# Refining a minibinder against PemK, swap by swap

The target is the growth inhibitor PemK from an unclassified Aeromicrobium, possibly just one domain of it: MWFVSSYLLSGGDVKDDRPVVIVQSPRSGITIVIVWARTTDTTMKGILTPAGVLTGLNKEGVFAPRHQHSMDISRLREPVCRYLGHLPEPYLSAVLNEWESR

The starting design is a 76-residue minibinder: NNRSEAEEVLYQLKGPLEALLADPNVSIRVARLEMDLVEAMLEIAIEADPEKREEYEKAKEEVRRKYEEFLARKAQ

Predicted structure:
């Protein structure tokens, strides 16, 4: 998981910074990653994840396929971005299963 | 030159990846996703700071070796 600046989340609804999960990593010769952004709107379709010590996040939220973004991986090294650690199981597998079903 | 930014991100990623690769409950899919990310970040670091190329190449080799050890454990 990465905490990213809202300006990296193209698509017009860039109101605040939020966690993202990487659903597609770079491949040889391709430096673009695909991410799903987390929303605290728990009615949104996606993968619900808890608050607290398990995620290190202060509110529950949904990694939503509707909030899909792409960015060059070099953007994640910018000072406005912060690594949050790995999304723990079973949530990461659930996210990747949903990504692969599409 | 983004030496400080690239070096800081690598420092944050390498330890968690090594812990991930040591976890028997981690899937190959998850390990591959994170390993590809760290390798790509190391390649960017080489471009940003060629003076440390040998250090970053050694880190890439270490990550690949640990990933191969992880795959070997999964095959058992």
């Amino acid at each position: 998981m990465w905490f990213v600046s809202s300006y990296l989340l193209s698509g017009g609804d860039v109101k605040d910074d939020r966690p993202v999960v990487i659903v597609q990593s770079p491949r040889s010769g391709i430096t673009i990653v695909i991410v799903w952004a987390r929303t605290t709107d728990t009615t949104m379709k996606g993968i619900l994840t808890p608050a607290g010590v398990l995620t290190g996040l202060n509110k529950e939220g949904v990694f939503a396929p509707r909030h899909q973004h792409s960015m060059d991986i070099s953007r994640l090294r910018e000072p406005v971005c912060r690594y949050l650690g790995h999304l723990p199981e079973p949530y990461l597998s659930a996210v990747l299963n949903e990504w692969e079903s599409r | 030159n983004n030496r400080s930014e690239a070096e800081e991100v690598l420092y944050q990623l390498k330890g968690p990846l090594e812990a991930l690769l040591a976890d028997p409950n981690v899937s190959i899919r998850v390990a591959r996703l994170e390993m590809d990310l760290v390798e790509a970040m190391l390649e960017i670091a080489i471009e940003a700071d060629p003076e440390k190329r040998e250090e970053y190449e050694k880190a890439k080799e270490e990550v690949r070796r640990k990933y191969e050890e992880f795959l070997a454990r999964k095959a058992q």

Every structure and binding outcome here is a computed prediction, not an assay result.

Two of the binder's three helices form the site. On helix 1, E5 and V9 meet target P79 and R77, L13 rests against W2 and Y83, and P16 and L20 lie by H86. Helix 2 runs from R29, beside target L96, N97 and E100, through L33 and L37 over target I22, to I44 near I73, S74 and R77.

Each variant is built on the running best, initially the starting design, and compared with it. Swaps always name binder residues.

## L17N+R29N

The predicted verdict on L17N+R29N is reduced binding, and the variant is set aside. L17, on helix 1, only grazes target H86. R29 does much more: it lies against L96, hydrogen-bonds to N97 and the S93 backbone, and forms a salt bridge with E100. Asparagine is short and neutral, so it probably cannot replace arginine, though the model yields no reliable complex in which to check.

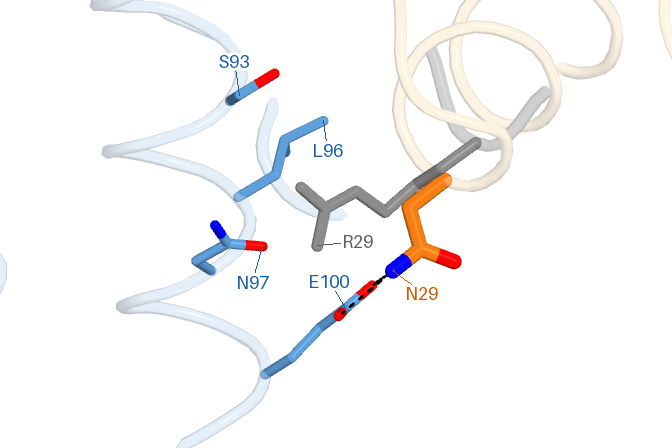
R29N beside target S93, L96, N97 and E100, with the old side chain gray, the new one orange and the target's residues blue. Each close-up shows one of several predicted models, with close polar atoms joined by dashes; the discussion ignores those that don't recur across predictions.

## E5D+L17R+L33F+L37Q

With E5D+L17R+L33F+L37Q, the modelled complex holds about as well as before, and the starting design stays. F33 keeps leucine's contacts and spreads onto target V23 and Q24. Q37 retains I22 and I73, reaches P26 and hydrogen-bonds to S25. On helix 1, however, D5 gives up P79, R17 finds no partner, and binder L13 leaves W2 and Y83. Gains and losses may simply cancel.

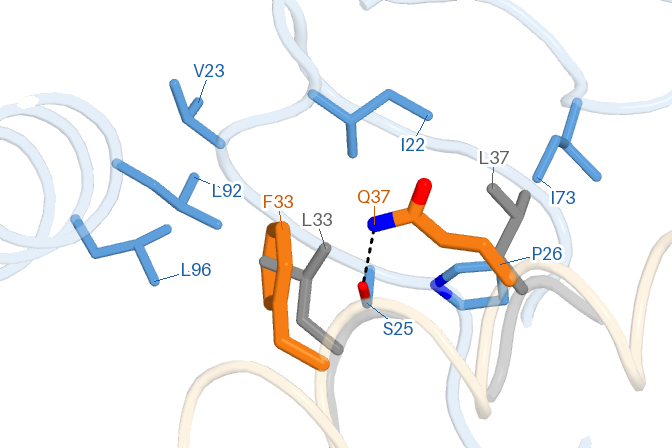
L33F and L37Q among target I22, V23, S25, P26, I73 and L96.

## E5D+V9I+R29I+A40S

For E5D+V9I+R29I+A40S, predicted affinity is lower than the running best's, so it is dropped. The original residues meet target P79, R77, the N97/E100 patch and P26, respectively; their replacements cannot be placed with confidence. Isoleucine can form neither a salt bridge nor side-chain hydrogen bonds, which makes R29I a plausible culprit among the four.

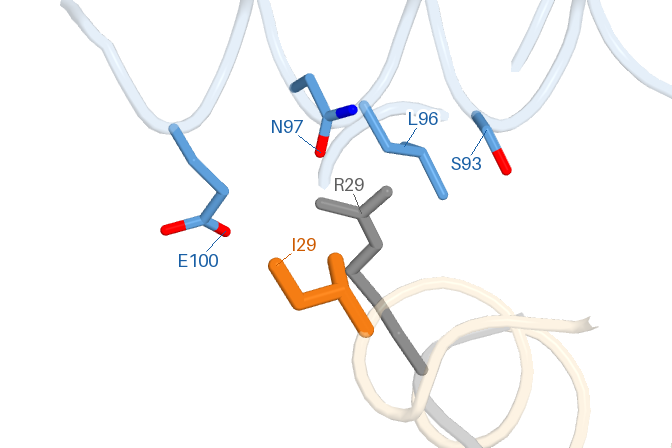
R29I with target S93, L96, N97 and E100.

## E34Y+A40L

The computed verdict on E34Y+A40L is greatly reduced binding, and neither swap is kept. On helix 2, E34 lies against target H86 and the small A40 against P26. Both replacements are bulkier and might crowd the interface, but the modelled arrangement is too uncertain to show it.

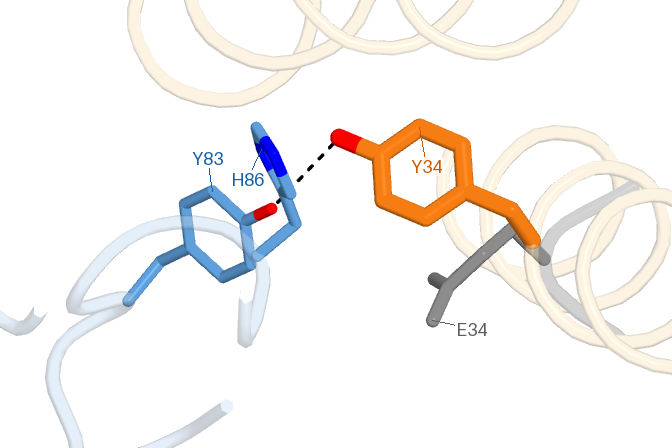
E34Y near target Y83 and H86.

## E8K+V30I

Owing to E8K+V30I, the complex is predicted to strengthen, and this variant becomes the running best. Position 8, on helix 1, has no lasting target contact with either charge. I30 meets target L92 just as valine did, and its extra carbon may fill that hydrophobic spot better. Binder V9 meanwhile loses R77, so the contacts alone do not explain the gain.

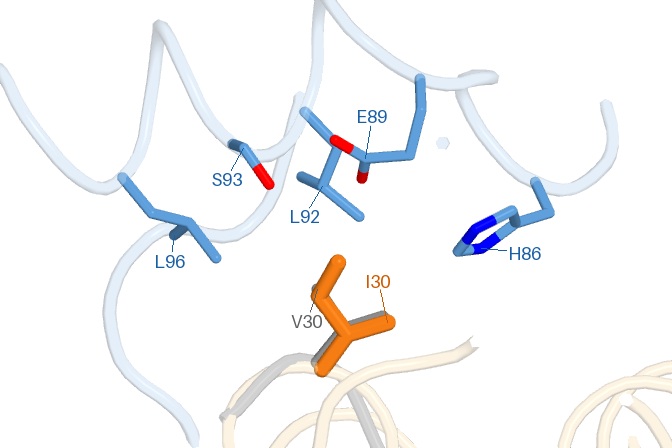
V30I with target H86, E89, L92, S93 and L96.

## A6G+P16V+R29H+L37E

Variant A6G+P16V+R29H+L37E has far lower predicted affinity and is discarded, with no trustworthy structure to inspect. In the running best, A6 touches target R77, P16 touches Y83, R29 pairs with E100, and L37 sits among W2, I22 and I73. Glycine tends to loosen a helix, histidine lacks arginine's reach, and glutamate brings a charge into oily surroundings. Any of these could contribute.

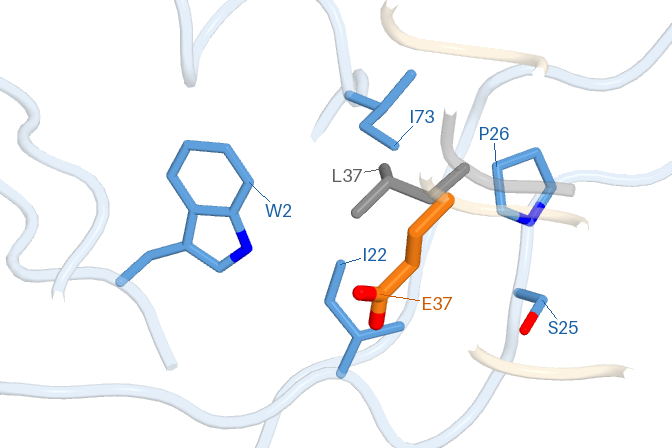
L37E among target W2, I22, S25, P26 and I73.

## N2Y+R29Q+E34Q+D36N

For N2Y+R29Q+E34Q+D36N, the prediction is reduced binding, leaving the running best in place. Q29 still lies against target L96 but loses the N97 hydrogen bond and E100 salt bridge, suggesting that a long polar side chain needs the charge too. Q34 gives up a faint contact with H86. N36 skims S25 and P26 as aspartate did, and loop position 2 stays clear of the target.

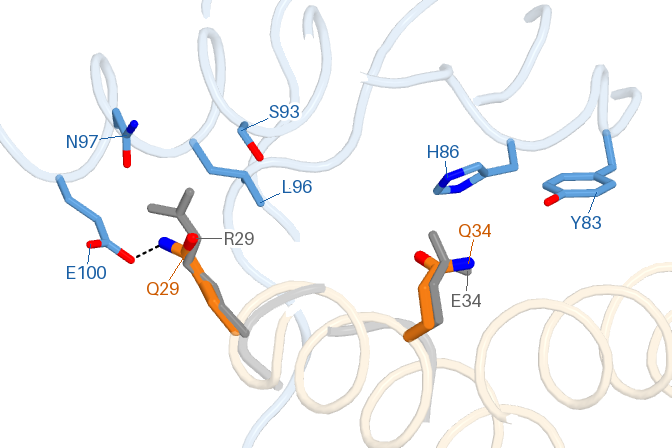
R29Q and E34Q with target Y83, H86, L96, N97 and E100.

## E5P+L10F+A48E+A72K

With E5P+L10F+A48E+A72K, the modelled complex strengthens, and all four swaps enter the running best. Position 5, early in helix 1 where proline is easily accommodated, goes from brushing target R77 and P79 to resting against R77. On helix 2, E48 forms a salt bridge with R77, which alanine hardly reached.

Positions 10 and 72 have no stable target contact before or after. Binder V9 regains R77, P16 settles against H86, and D36 hydrogen-bonds to S25 as the L33 backbone lets go of it. Better engagement of R77 is a likely explanation, though no swap is tested alone.

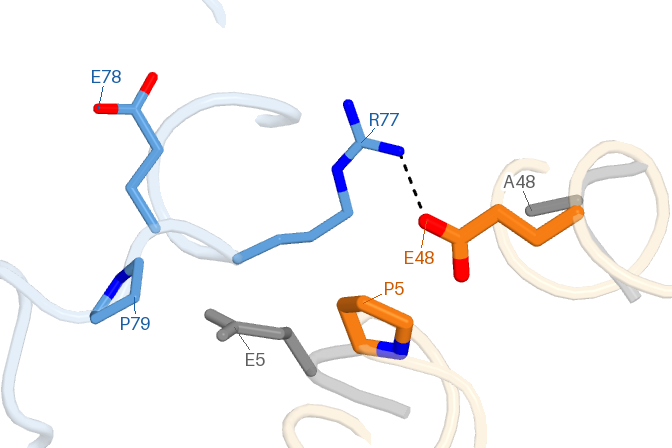
E5P and A48E around target R77, E78 and P79.

## L20N+I30F+E34S+D36K

Predicted affinity for L20N+I30F+E34S+D36K falls far below the running best's, so it is rejected. Much of the change centres on target H86: N20 only grazes it, S34 leaves it, and binder P16 loses both its packing and its backbone hydrogen bond there. F30 reaches H86 as well as L92, perhaps disturbing that arrangement. K36 stays against S25 without aspartate's hydrogen bond.

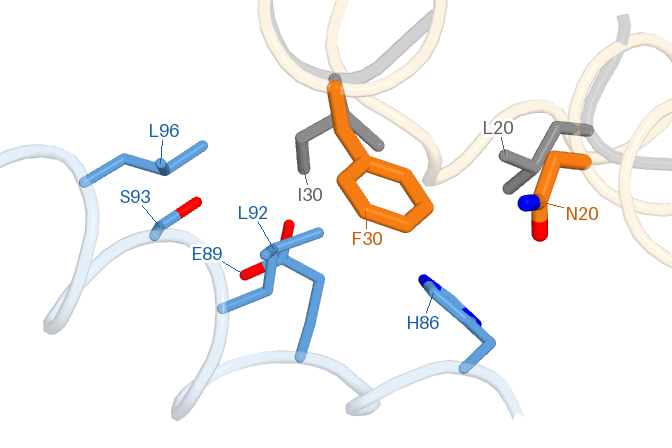
I30F and L20N with target H86, E89, L92, S93 and L96.

## L33I+L37I

The predicted verdict on L33I+L37I is improved binding, making it the running best. Both helix 2 residues keep their size and hydrophobicity, but now branch closer to the backbone. I33 retains target S25 and L96 while giving up Q24, and I37 retains I22 and I73. No new partner explains the gain; a closer fit of shapes is one possibility.

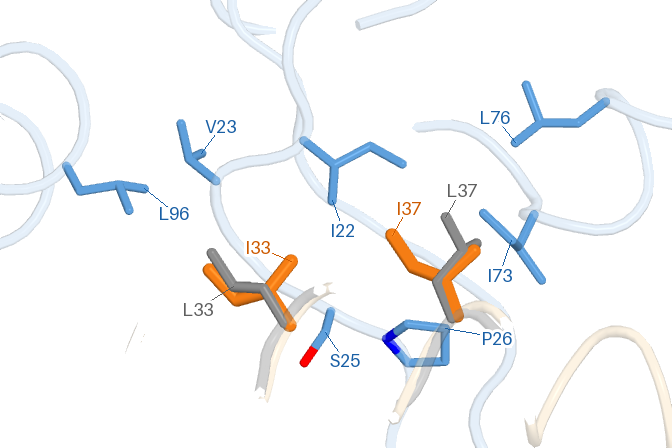
L33I and L37I among target I22, V23, S25, P26, I73, L76 and L96.

## Q12R+L42V

Owing to Q12R+L42V, the computed complex weakens, and the pair is dropped. Q12, on helix 1, only brushes target Y83, whereas R12 forms a salt bridge with E78. Yet binder P16 loses its packing against H86. Position 42 stays off the target, so any effect there is probably indirect. An added salt bridge does not guarantee a better design.

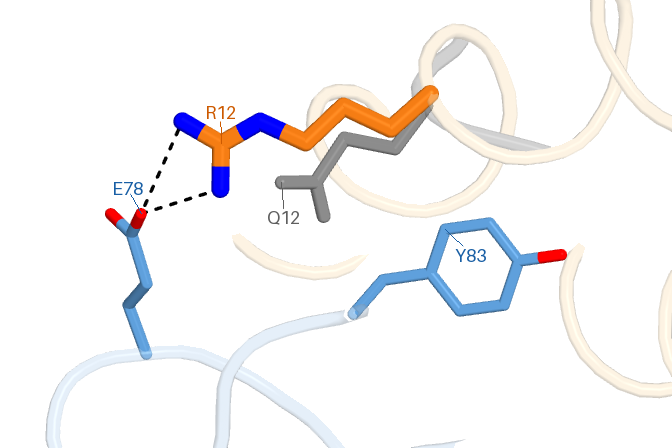
Q12R with target E78 and Y83.

## L13V+E34V

Variant L13V+E34V has much lower predicted affinity and is not kept. The shorter V13 still touches target Y83 but no longer W2, and V34 loses H86. Binder P16 also releases H86, hydrogen bond included, while I37 trades I73 for W2. Shortening both side chains seems to undermine the hold around H86.

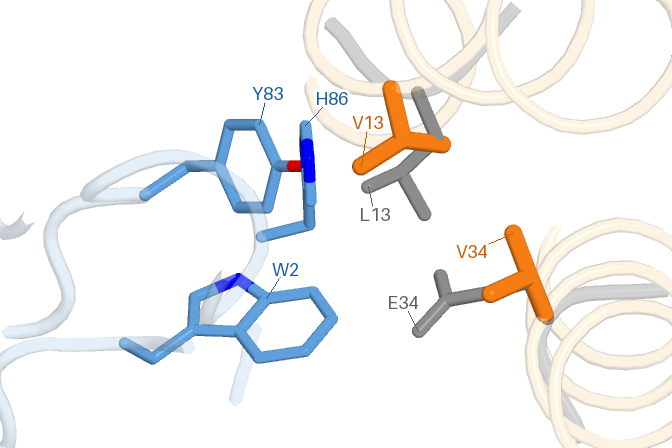
L13V and E34V with target W2, Y83 and H86.

## Q12Y+I30V+I33T+E48R

For Q12Y+I30V+I33T+E48R, the model's verdict is sharply reduced binding, and the running best stands. R48 loses the salt bridge, putting like charge near target R77, and the smaller, polar T33 hardly reaches S25 and L96. The binder shifts position, and its P16 loses the H86 hydrogen bond. New contacts, Y12 with target E78 and V30 with H86 and E89, apparently do not compensate.

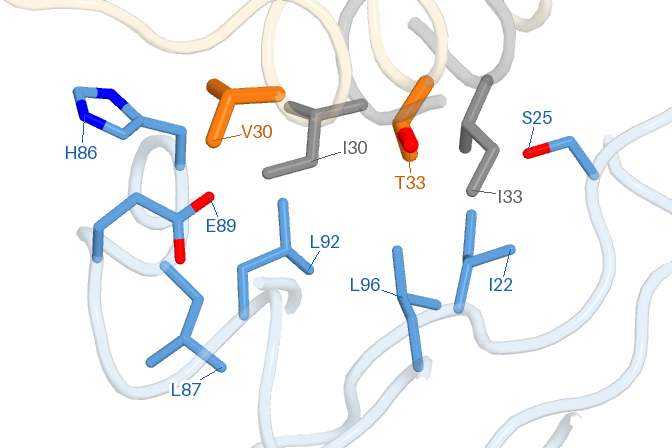
I30V and I33T with target I22, S25, H86, E89, L92 and L96.

## L13I+D36L

With L13I+D36L, the complex is expected to hold about as before, so the running best is retained. Unlike valine, I13 keeps both target W2 and Y83. L36 lies against S25 without a hydrogen bond, and binder I37 loses I73. The even result suggests that the hydrogen bond from position 36 is dispensable.

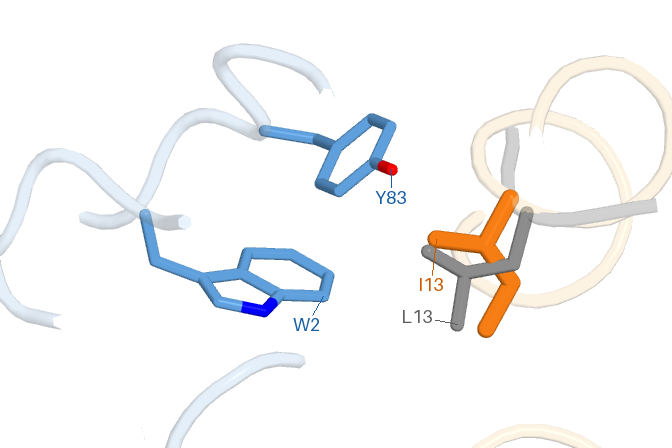
L13I with target W2 and Y83.

## E34L+D36I

Predicted affinity for E34L+D36I is far lower than the running best's, and it is set aside. The swaps replace acidic residues facing target H86 and S25 with hydrophobic ones, and no dependable complex emerges. Since leucine was tolerated at 36, suspicion falls on losing E34, although isoleucine's different branching could also matter.

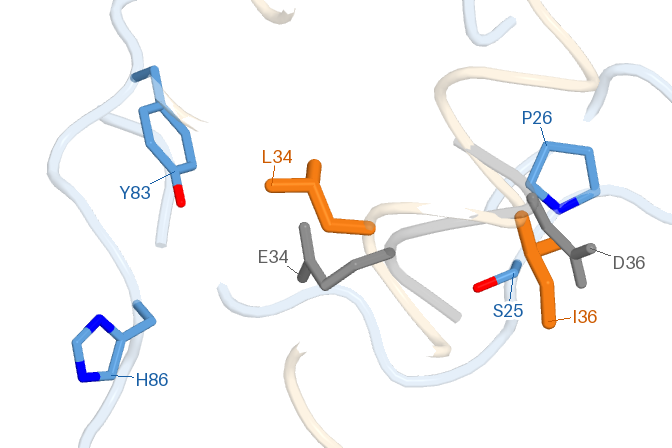
D36I and E34L near target S25, P26, Y83 and H86.

## Q12A+I30M

The computed verdict on Q12A+I30M is reduced binding, so neither swap carries forward. A12 skims target Y83 much as glutamine did. M30 keeps L92 and extends to H86, while binder P16 loses packing against H86, V9 against W2, and R29 against E100. Binder I33 gains I22 and M41 gains R77, apparently without making up the difference. As with phenylalanine and the return to valine, contact between position 30 and H86 accompanies a looser hold by P16.

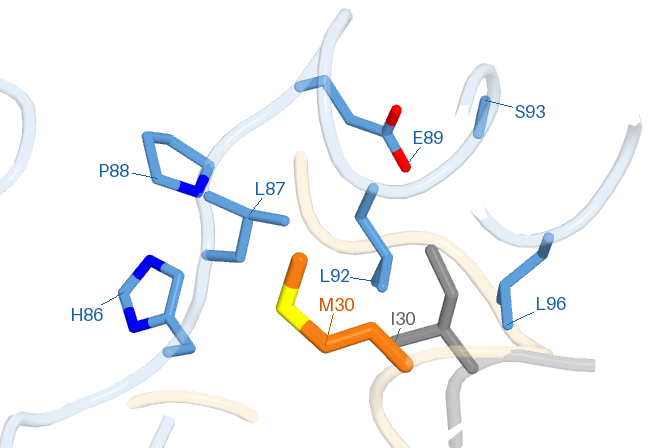
I30M with target H86, L87, P88, E89, L92, S93 and L96.

## R29S+E34H

Owing to R29S+E34H, the complex is predicted to weaken, and the variant is dropped. S29 is too short to reach target N97 and E100, and only brushes L96. H34 makes glancing contact with H86 and L92, while binder P16 loses its packing and hydrogen bond to H86. Both ends of the target's H86 to E100 stretch appear less firmly held.

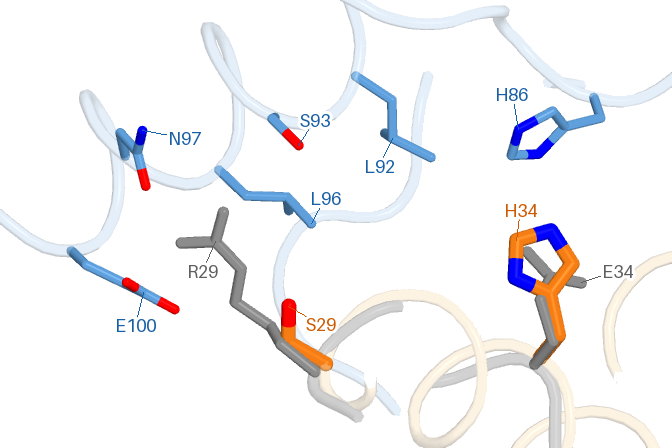
R29S and E34H with target H86, L92, S93, L96, N97 and E100.

## The resulting design

The overall best carries E5P+E8K+L10F+V30I+L33I+L37I+A48E+A72K. It is predicted to bind far better than the starting design, with a confidently modelled interface.

Its sequence is: NNRSPAEKVFYQLKGPLEALLADPNVSIRIARIEMDIVEAMLEIAIEEDPEKREEYEKAKEEVRRKYEEFLKRKAQ

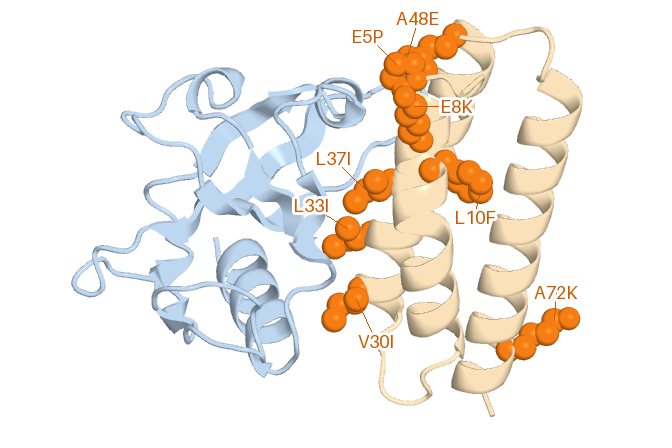
The whole final complex, with the target pale blue, the binder pale orange and side chains that differ from the start as orange spheres.

## What this target wants from a binder

The predictions favor a hydrophobic centre of medium-sized side chains: binder I30 against target L92, I33 against S25 and L96, I37 against I22 and I73, and leucine or isoleucine at 13 against W2 and Y83. Binder A40, M41 and I44 extend this surface over target P26, I73, S74 and R77.

At the edges, they favor complementary charges: binder R29 for target N97 and E100, and E48 for R77, which binder P5, A6 and V9 also contact. Target H86 is best served by binder P16, L20 and E34, with its backbone hydrogen bond to P16 intact. Binder position 36, beside S25, accepts aspartate or leucine.

The predictions argue against replacing R29 or E34, since every variant doing so fares worse. They also disfavor shortening 13, enlarging 30 beyond isoleucine, threonine at 33, glutamate at 37 and arginine at 48. Because the swaps always come in groups, these preferences are inferences, firmest where several variants agree.